Substitutions in a nanobody directed at DksA

The nanobody covers a helical surface of DksA, an RNA polymerase-binding transcription factor from Micrococcaceae. Two stretches of the target chain form this surface, placing leucine, isoleucine and alanine side chains among aspartates and glutamates. All structures and binding outcomes here are computed, and no affinity measurement supports them.

Target sequence: MSDALDVGSTAATADKGMYRQLLEEKIAEARLQIDRLTADIHEATLAAHDIPADDEHDPEGSTLTLERAREVALLDGTEKSLAELLEAEDRLEKGTYGTCENCGREIPRERLEVRPEARFCVQCASARRR

Starting nanobody: DVQLQASGGGSVQAGGSLRLSCVASQNLSNAALLGWYRQVPGSQRERVALITSGLPLYAGSVEGRFTISRDNAKNSIYLQMNNLKPEDSAVYYCRAIGGGDYWGQGTQVTVSS

Computed backbone of the complex, before any changes:
């Protein structure tokens, strides 16, 4: 029925399309960040191999070790973010997107526009460690 | 859902080699991240090797000794481990991030002096 186009089906399609685009943009950003971090960690790792690390007073070796540790931690966070975004994309395709997995209520649009990977409403998320 | 089956672990003396395999139930060509991780009891799982956009990343402790590779025709990821050391002993897990975050069941590697 052509008349269905002037009802909620158009609005529902627009909302799903918006979230898909937002998720795809954030996924692309996460993939790019992973590439940058892996290149930076690789460069830092090679530089550390060229500097003797057995000297307890080697500040260059200590600085590269700290920089590599920071980049590894950032990579860990980015991997987690990527996984959450891809899981949200799966929920969008399965039709379970936007429902709080703890209380069952709808997650507000304004929250999903900022955190499209969100699984919980603000109240339930606050009650958890993350 | 993707299932990952890891294999190839075992016991080997220091200096030896092992090749780990991970077979996926679905095509891995579009995976955002493929990798190997390892865990010693009581510690957090650590990243060993990754493939992303084609540049592999290795943990510093395994650089030059381990090689990650993929065979898309076989839906498989490999970890070639050479010049193994006792500190490489751990359970090794493969991982794929694609349509979700998937982990293999793990395969034990034990390196004795």
């Amino acid at each position: 029925m052509s008349d269905a186009l002037d009802v909620g089906s158009t609005a529902a399609t627009a909302d799903k399309g918006m979230y898909r685009q937002l998720l795809e943009e954030k996924i692309a950003e996460a993939r790019l960040q992973i590439d940058r971090l892996t290149a930076d960690i690789h460069e830092a790792t090679l530089a550390a191999h060229d500097i003797p690390a057995d000297d307890e007073h080697d500040p260059e070796g200590s600085t590269l070790t700290l920089e590599r540790a920071r980049e590894v931690a950032l990579l860990d966070g980015t991997e987690k973010s990527l996984a959450e975004l891809l899981e949200a994309e799966d929920r969008l395709e399965k039709g379970t997107y936007g429902t709080c997995e703890n209380c069952g209520r709808e997650i507000p649009r304004e929250r999903l526009e900022v955190r499209p990977e969100a699984r919980f409403c603000v109240q339930c998320a606050s009650a958890r460690r993350r | 859902d993707v299932q990952l089956q890891a294999s190839g672990g075992g016991s080997v003396q220091a200096g030896g080699s092992l090749r780990l395999s991970c077979v996926a139930s679905q095509n891995l060509s579009n995976a955002a991240l493929l990798g190997w991780y390892r865990q010693v009891p009581g510690s957090q799982r650590e990243r060993v090797a990754l493939i992303t956009s084609g540049l592999p990343l290795y943990a510093g402790s395994v650089e030059g000794r381990f090689t990650i590779s993929r065979d898309n025709a076989k839906n498989s990821i490999y970890l070639q481990m050479n010049n193994l050391k006792p500190e490489d002993s751990a359970v090794y897990y493969c991982r794929a991030i694609g349509g979700g975050d998937y982990w293999g069941q793990g395969t034990q590697v034990t390196v004795s002096s």

Numbering runs sequentially along each chain and follows no antibody scheme. At the start, the nanobody's Tyr37, Arg47 and Arg95 converge on target Glu79. Its CDR2 loop meets the target between Ile34 and Ile41, while Ile97 in CDR3 rests against target Leu82, Ala83 and Leu86. Each mutant is built on the best design so far and compared with it.

The first mutant has phenylalanine in place of Gly98, a CDR3 residue that grazes target Leu86. It is a better predicted binder, and Phe98 is carried forward. The ring also only grazes Leu86, but Asp101 gains a backbone hydrogen bond with target Glu87 while Ala32 leaves target Arg31. The benefit may come from a shift in the loop.

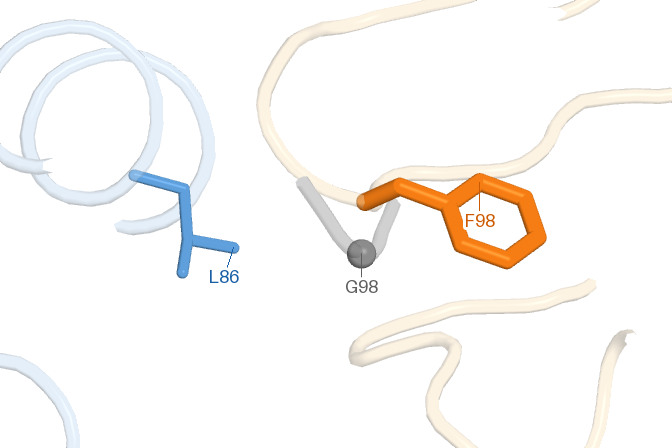
Phenylalanine in place of Gly98 near target Leu86, with the old residue gray, the new one orange and the target blue. Dashes in these pictures mark polar contacts in a single prediction; a bond that most other predictions lack is treated as absent in the text.

Valine in place of Leu50 shortens a CDR2 side chain that lightly touches target Thr38, Leu75 and Glu79. The result is a poorer predicted binder, so leucine stays. Valine makes no lasting contact, and the new bond from Asp101 to target Glu87 disappears. Leucine's longer reach probably helps fill the interface.

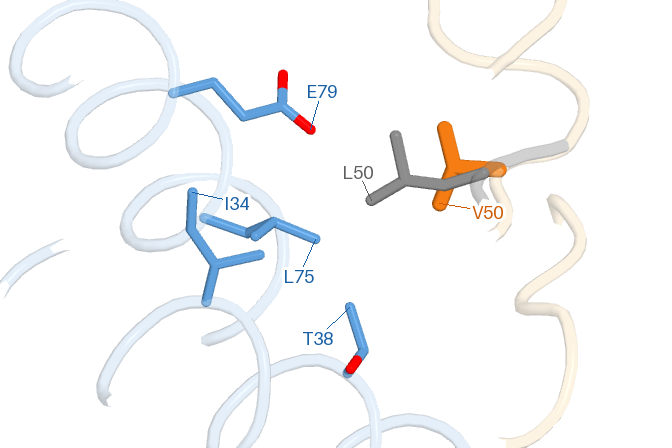
Valine in place of Leu50, with target Ile34, Thr38, Leu75 and Glu79.

Next comes arginine in place of Gly99, which brushes target Leu86, Glu87 and Asp90 from CDR3. This mutant is a better predicted binder and becomes the best design so far. Arg99 forms a salt bridge with Asp90, and Thr52 picks up a hydrogen bond to target Asp35. A long, positive side chain plausibly suits this acidic edge of the site.

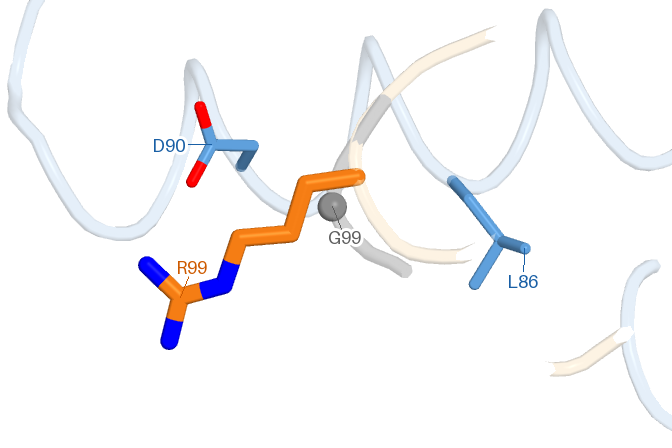
Arginine in place of Gly99, with target Leu86 and Asp90.

Tyrosine in place of Gly100 alters the neighboring residue, which just reaches target Glu87. The mutant is a much poorer predicted binder and is dropped. Tyrosine lies against target Glu87 and Asp90 and hydrogen-bonds to Asp90 and Lys94, so the contacts do not explain the loss. The loop may need glycine's backbone freedom.

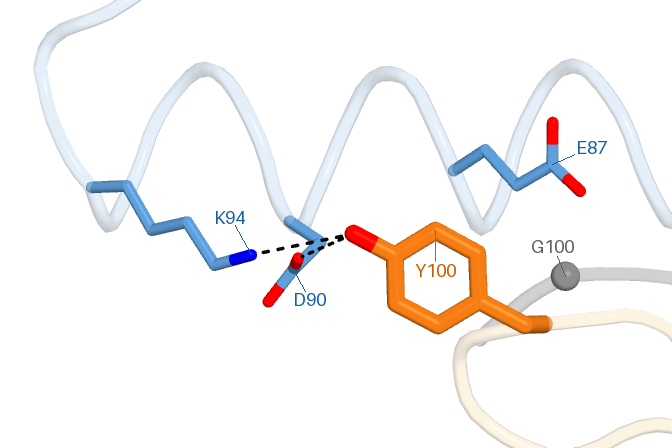
Tyrosine in place of Gly100, with target Glu87, Asp90 and Lys94.

Asparagine in place of Asp101 removes a charge from a CDR3 residue lying against target Ala83. This gives a poorer predicted binder, and aspartate is retained. The Ala83 contact survives, but Ile97 trades target Leu82 for Leu86, and Thr52 loses its bond to target Asp35. The charge may help position CDR3.

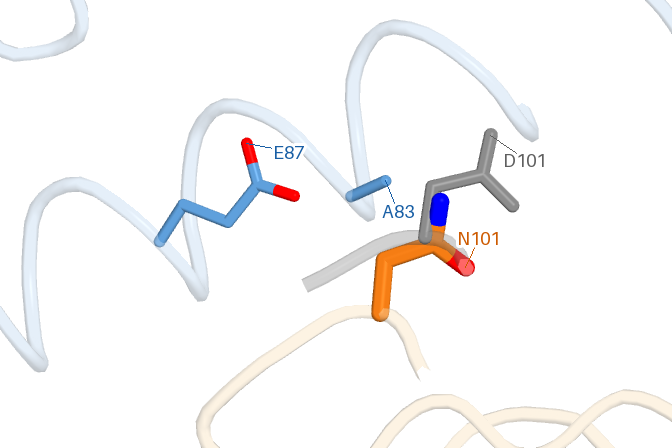
Asparagine in place of Asp101, with target Ala83 and Glu87.

In CDR2, glycine in place of Thr52 deletes a side chain that sits against target Ile34 and hydrogen-bonds to target Asp35. Predicted binding is about the same, and threonine stays. Glycine has no stable contact, but Leu33 in CDR1 now reaches target Ile34 and Leu82, which may compensate.

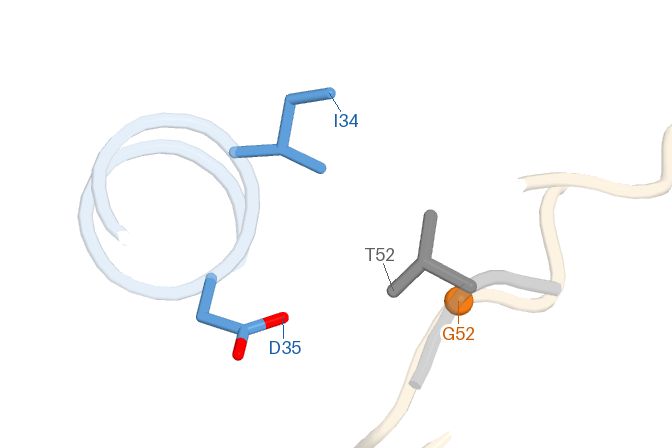
Glycine in place of Thr52, with target Ile34 and Asp35.

Another mutant combines glycine in place of Thr52, serine in place of Pro56 and leucine in place of Ile97. Thr52 touches target Ile34 and Asp35, Pro56 in CDR2 has no regular partner, and Ile97 meets target Leu82 and Ala83. The combination is a poorer predicted binder and is set aside. Leu97 keeps isoleucine's contacts and Leu55 reaches target Ala39, but Leu57 leaves target Thr38 and Arg99 loses its salt bridge. Since Gly52 alone is neutral, the cost probably involves one or both of the other substitutions.

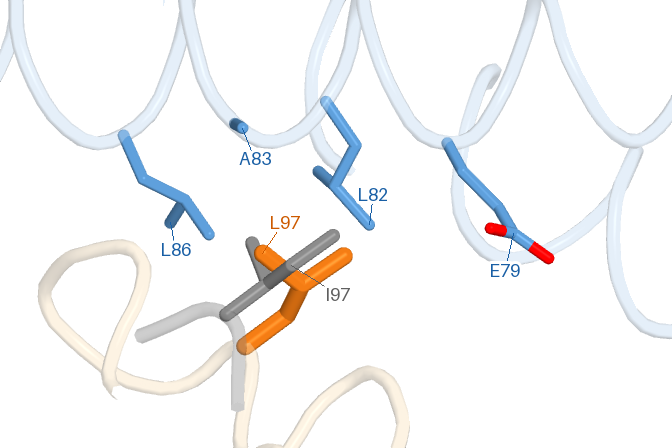
Leucine in place of Ile97, with target Glu79, Leu82, Ala83 and Leu86.

Lysine in place of Thr52 puts a positive charge where threonine meets target Ile34 and Asp35. The mutant is a comparable predicted binder and is not adopted. Lysine forms a salt bridge with Asp35 and leans on target Thr38, while Leu57 loses target Ile41. The gains and losses appear to cancel.

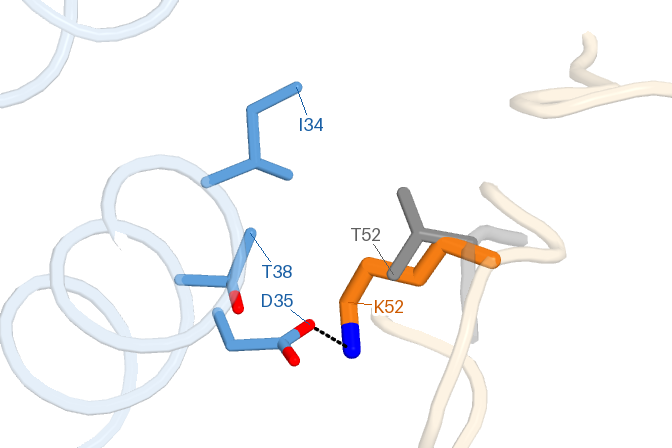
Lysine in place of Thr52, with target Ile34, Asp35 and Thr38.

Alanine in place of Gly54, leucine in place of Arg95 and threonine in place of Ile97 are tested together. Gly54 in CDR2 skims target Asp35, Arg95 in CDR3 forms a salt bridge with target Glu79, and Ile97 covers target Leu82 and Ala83. A far poorer predicted binder results, and none is kept. The nanobody cannot be placed reliably on the target, so its new contacts are unknown. Losing the charge pair or the hydrophobic cover could explain this, but the effects cannot be separated.

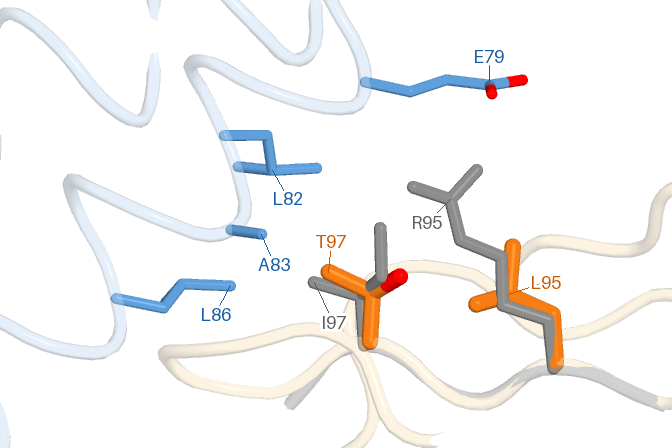
Leucine in place of Arg95 and threonine in place of Ile97, overlaid on the earlier design's pose, with target Glu79, Leu82, Ala83 and Leu86.

Arginine in place of Ile97 changes only the residue over target Leu82 and Ala83. This mutant is a much poorer predicted binder, and isoleucine remains. No trustworthy bound arrangement emerges. Despite the acidic residues nearby, a long, charged side chain probably fits badly on this nonpolar patch.

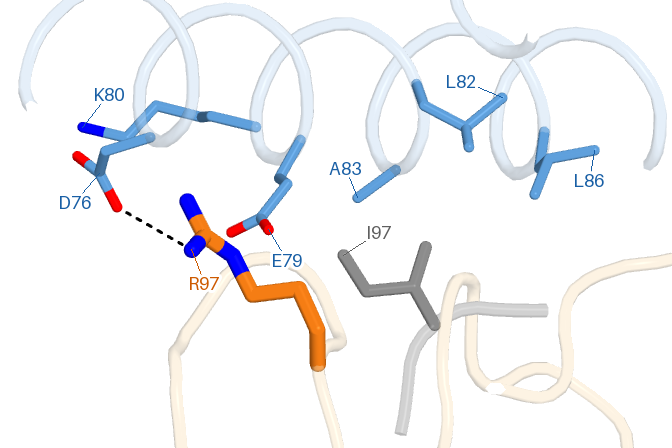
Arginine in place of Ile97, with target residues including Glu79, Leu82, Ala83 and Leu86.

Tyrosine in place of Leu33 enlarges a CDR1 residue resting on target Glu79. It makes a poorer predicted binder and is discarded. Tyrosine keeps that contact and adds a hydrogen bond to Glu79, but Thr52 comes away from target Ile34. The ring may crowd its neighbors while offering little to a glutamate already well supplied with partners.

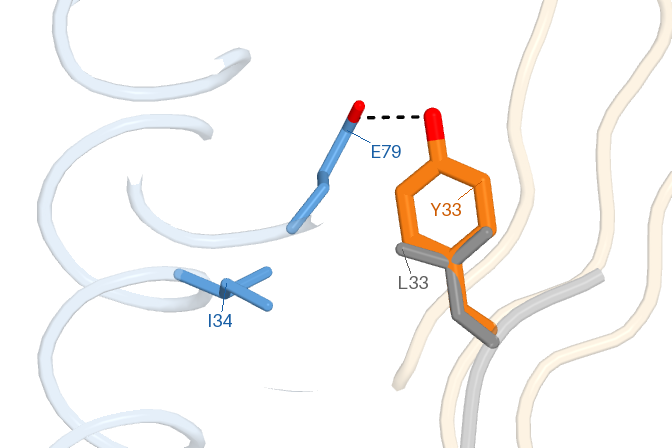
Tyrosine in place of Leu33, with target Ile34 and Glu79.

The next mutant carries glycine in place of Thr52, serine in place of Leu55 and aspartate in place of Phe98. Thr52 engages target Ile34 and Asp35, Leu55 in CDR2 has no persistent contact, and Phe98 grazes target Leu86. Together they yield a better predicted binder, and all three are carried forward. Gly52 and Ser55 make no stable contact, and Asp98 still only grazes Leu86. In CDR1, however, Ala31 gains a backbone hydrogen bond with target Arg31, and Leu33 moves from target Glu79 to Ile34 and Leu82. That nonpolar setting should suit leucine, but Gly52 alone gives similar packing without a gain, so no single substitution can be credited.

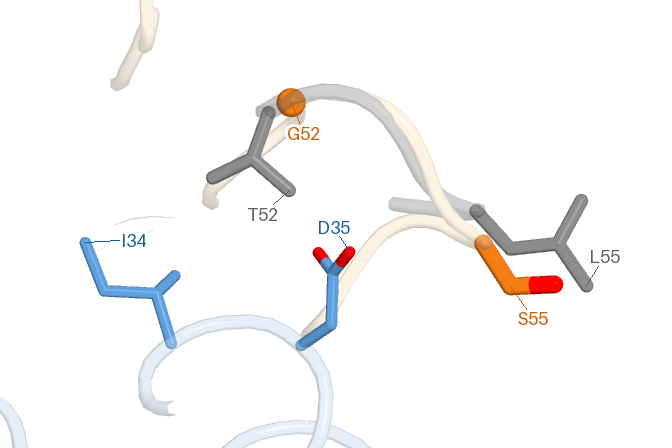
Glycine in place of Thr52 and serine in place of Leu55, with target Ile34 and Asp35.

Asparagine in place of Asp101 is tested again on this new background, where the aspartate still lies against target Ala83. This time the mutant is a far poorer predicted binder, and Asp101 stays. The contacts are unchanged and offer no explanation, although the repeated loss suggests that the carboxylate matters.

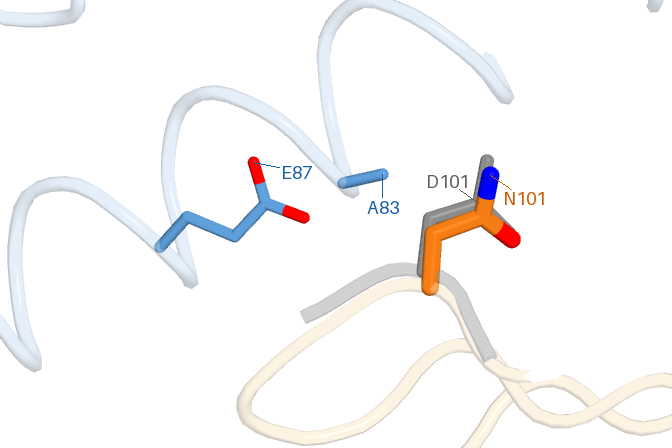
Asparagine in place of Asp101, beside target Ala83 and Glu87.

Valine in place of Tyr58 shrinks a CDR2 residue with no sustained hold on the target. Predicted binding is essentially unchanged, and tyrosine is kept. Valine also finds no partner, consistent with a position outside the interface.

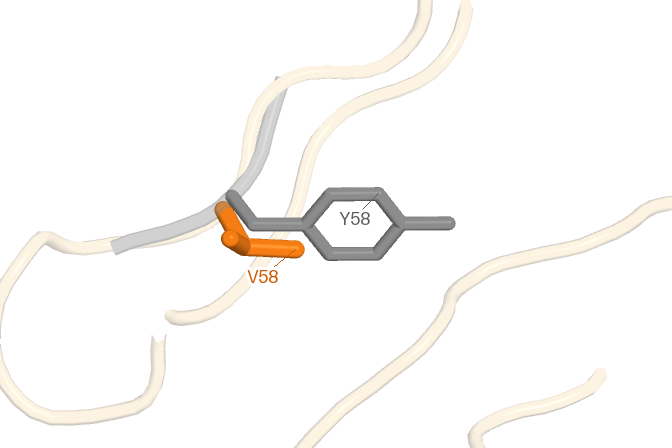
Valine in place of Tyr58, with no target residue near enough to show.

Proline in place of Gly100 constrains CDR3 where it lightly touches target Leu86 and Glu87. The outcome is a much poorer predicted binder, so glycine remains. Proline meets target Asp90 and Arg99 gains a salt bridge with target Glu89, while Leu33 loses target Leu82. Both proline and tyrosine add contacts here yet fare badly, suggesting that the loop needs glycine's small size or flexibility.

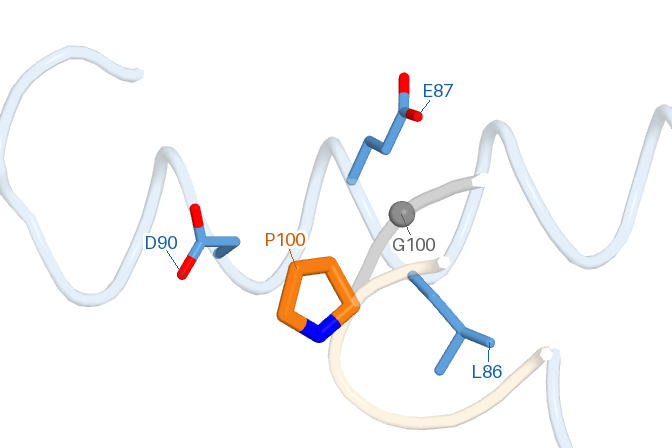
Proline in place of Gly100, with target Leu86, Glu87 and Asp90.

Serine in place of Pro56, now on its own, changes a CDR2 residue that has no regular target contact. The mutant is a poorer predicted binder and is not kept. Serine merely brushes target Thr38, which does not account for the decline. Proline's rigidity may support the loop next to Leu57.

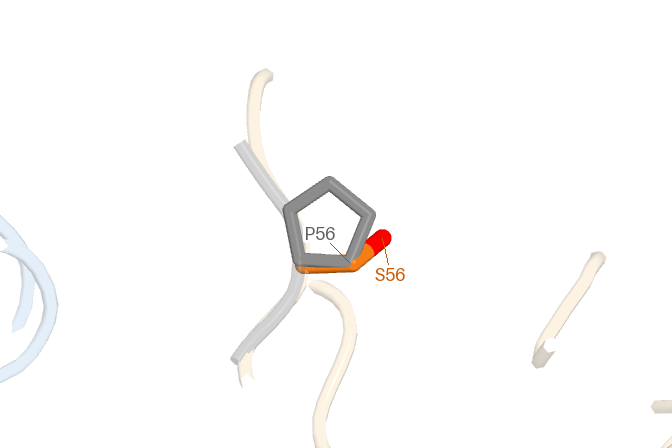
Serine in place of Pro56, with no target residue near enough to show.

The best design overall has glycine in place of Thr52, serine in place of Leu55, aspartate in place of Gly98 and arginine in place of Gly99. It is a far better predicted binder than the starting nanobody, and its interface is modelled with moderate confidence.

Final nanobody: DVQLQASGGGSVQAGGSLRLSCVASQNLSNAALLGWYRQVPGSQRERVALIGSGSPLYAGSVEGRFTISRDNAKNSIYLQMNNLKPEDSAVYYCRAIDRGDYWGQGTQVTVSS

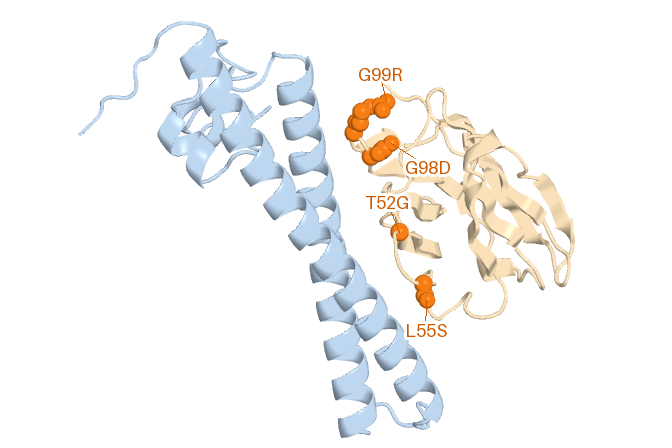
The final complex, with DksA pale blue, the nanobody pale orange and the side chains that differ from the start as orange spheres.

Against this target, the predictions favor polar partners for the acidic residues and aliphatic side chains over the nonpolar patches. The nanobody's Arg47 and Arg95 form salt bridges with target Glu79, Tyr37 hydrogen-bonds to it, and Arg47 also pairs with target Asp76. Ser53 hydrogen-bonds to target Asp35. Leu33 covers target Ile34 and Leu82, Leu50 meets target Leu75, Leu57 lies on target Thr38 and Ile41, and Ile97 sits over target Glu79, Leu82 and Ala83. Arginine is favored at nanobody position 99, although its salt bridge to target Asp90 is not among the final contacts, and position 52 accepts threonine, glycine or lysine.

The predictions also favor keeping the nanobody's Pro56, Gly100 and Asp101, probably for loop shape. They disfavor arginine at its position 97, tyrosine at 33, valine at 50 and the loss of Asp101's charge, as well as extra contacts gained by giving up Gly100.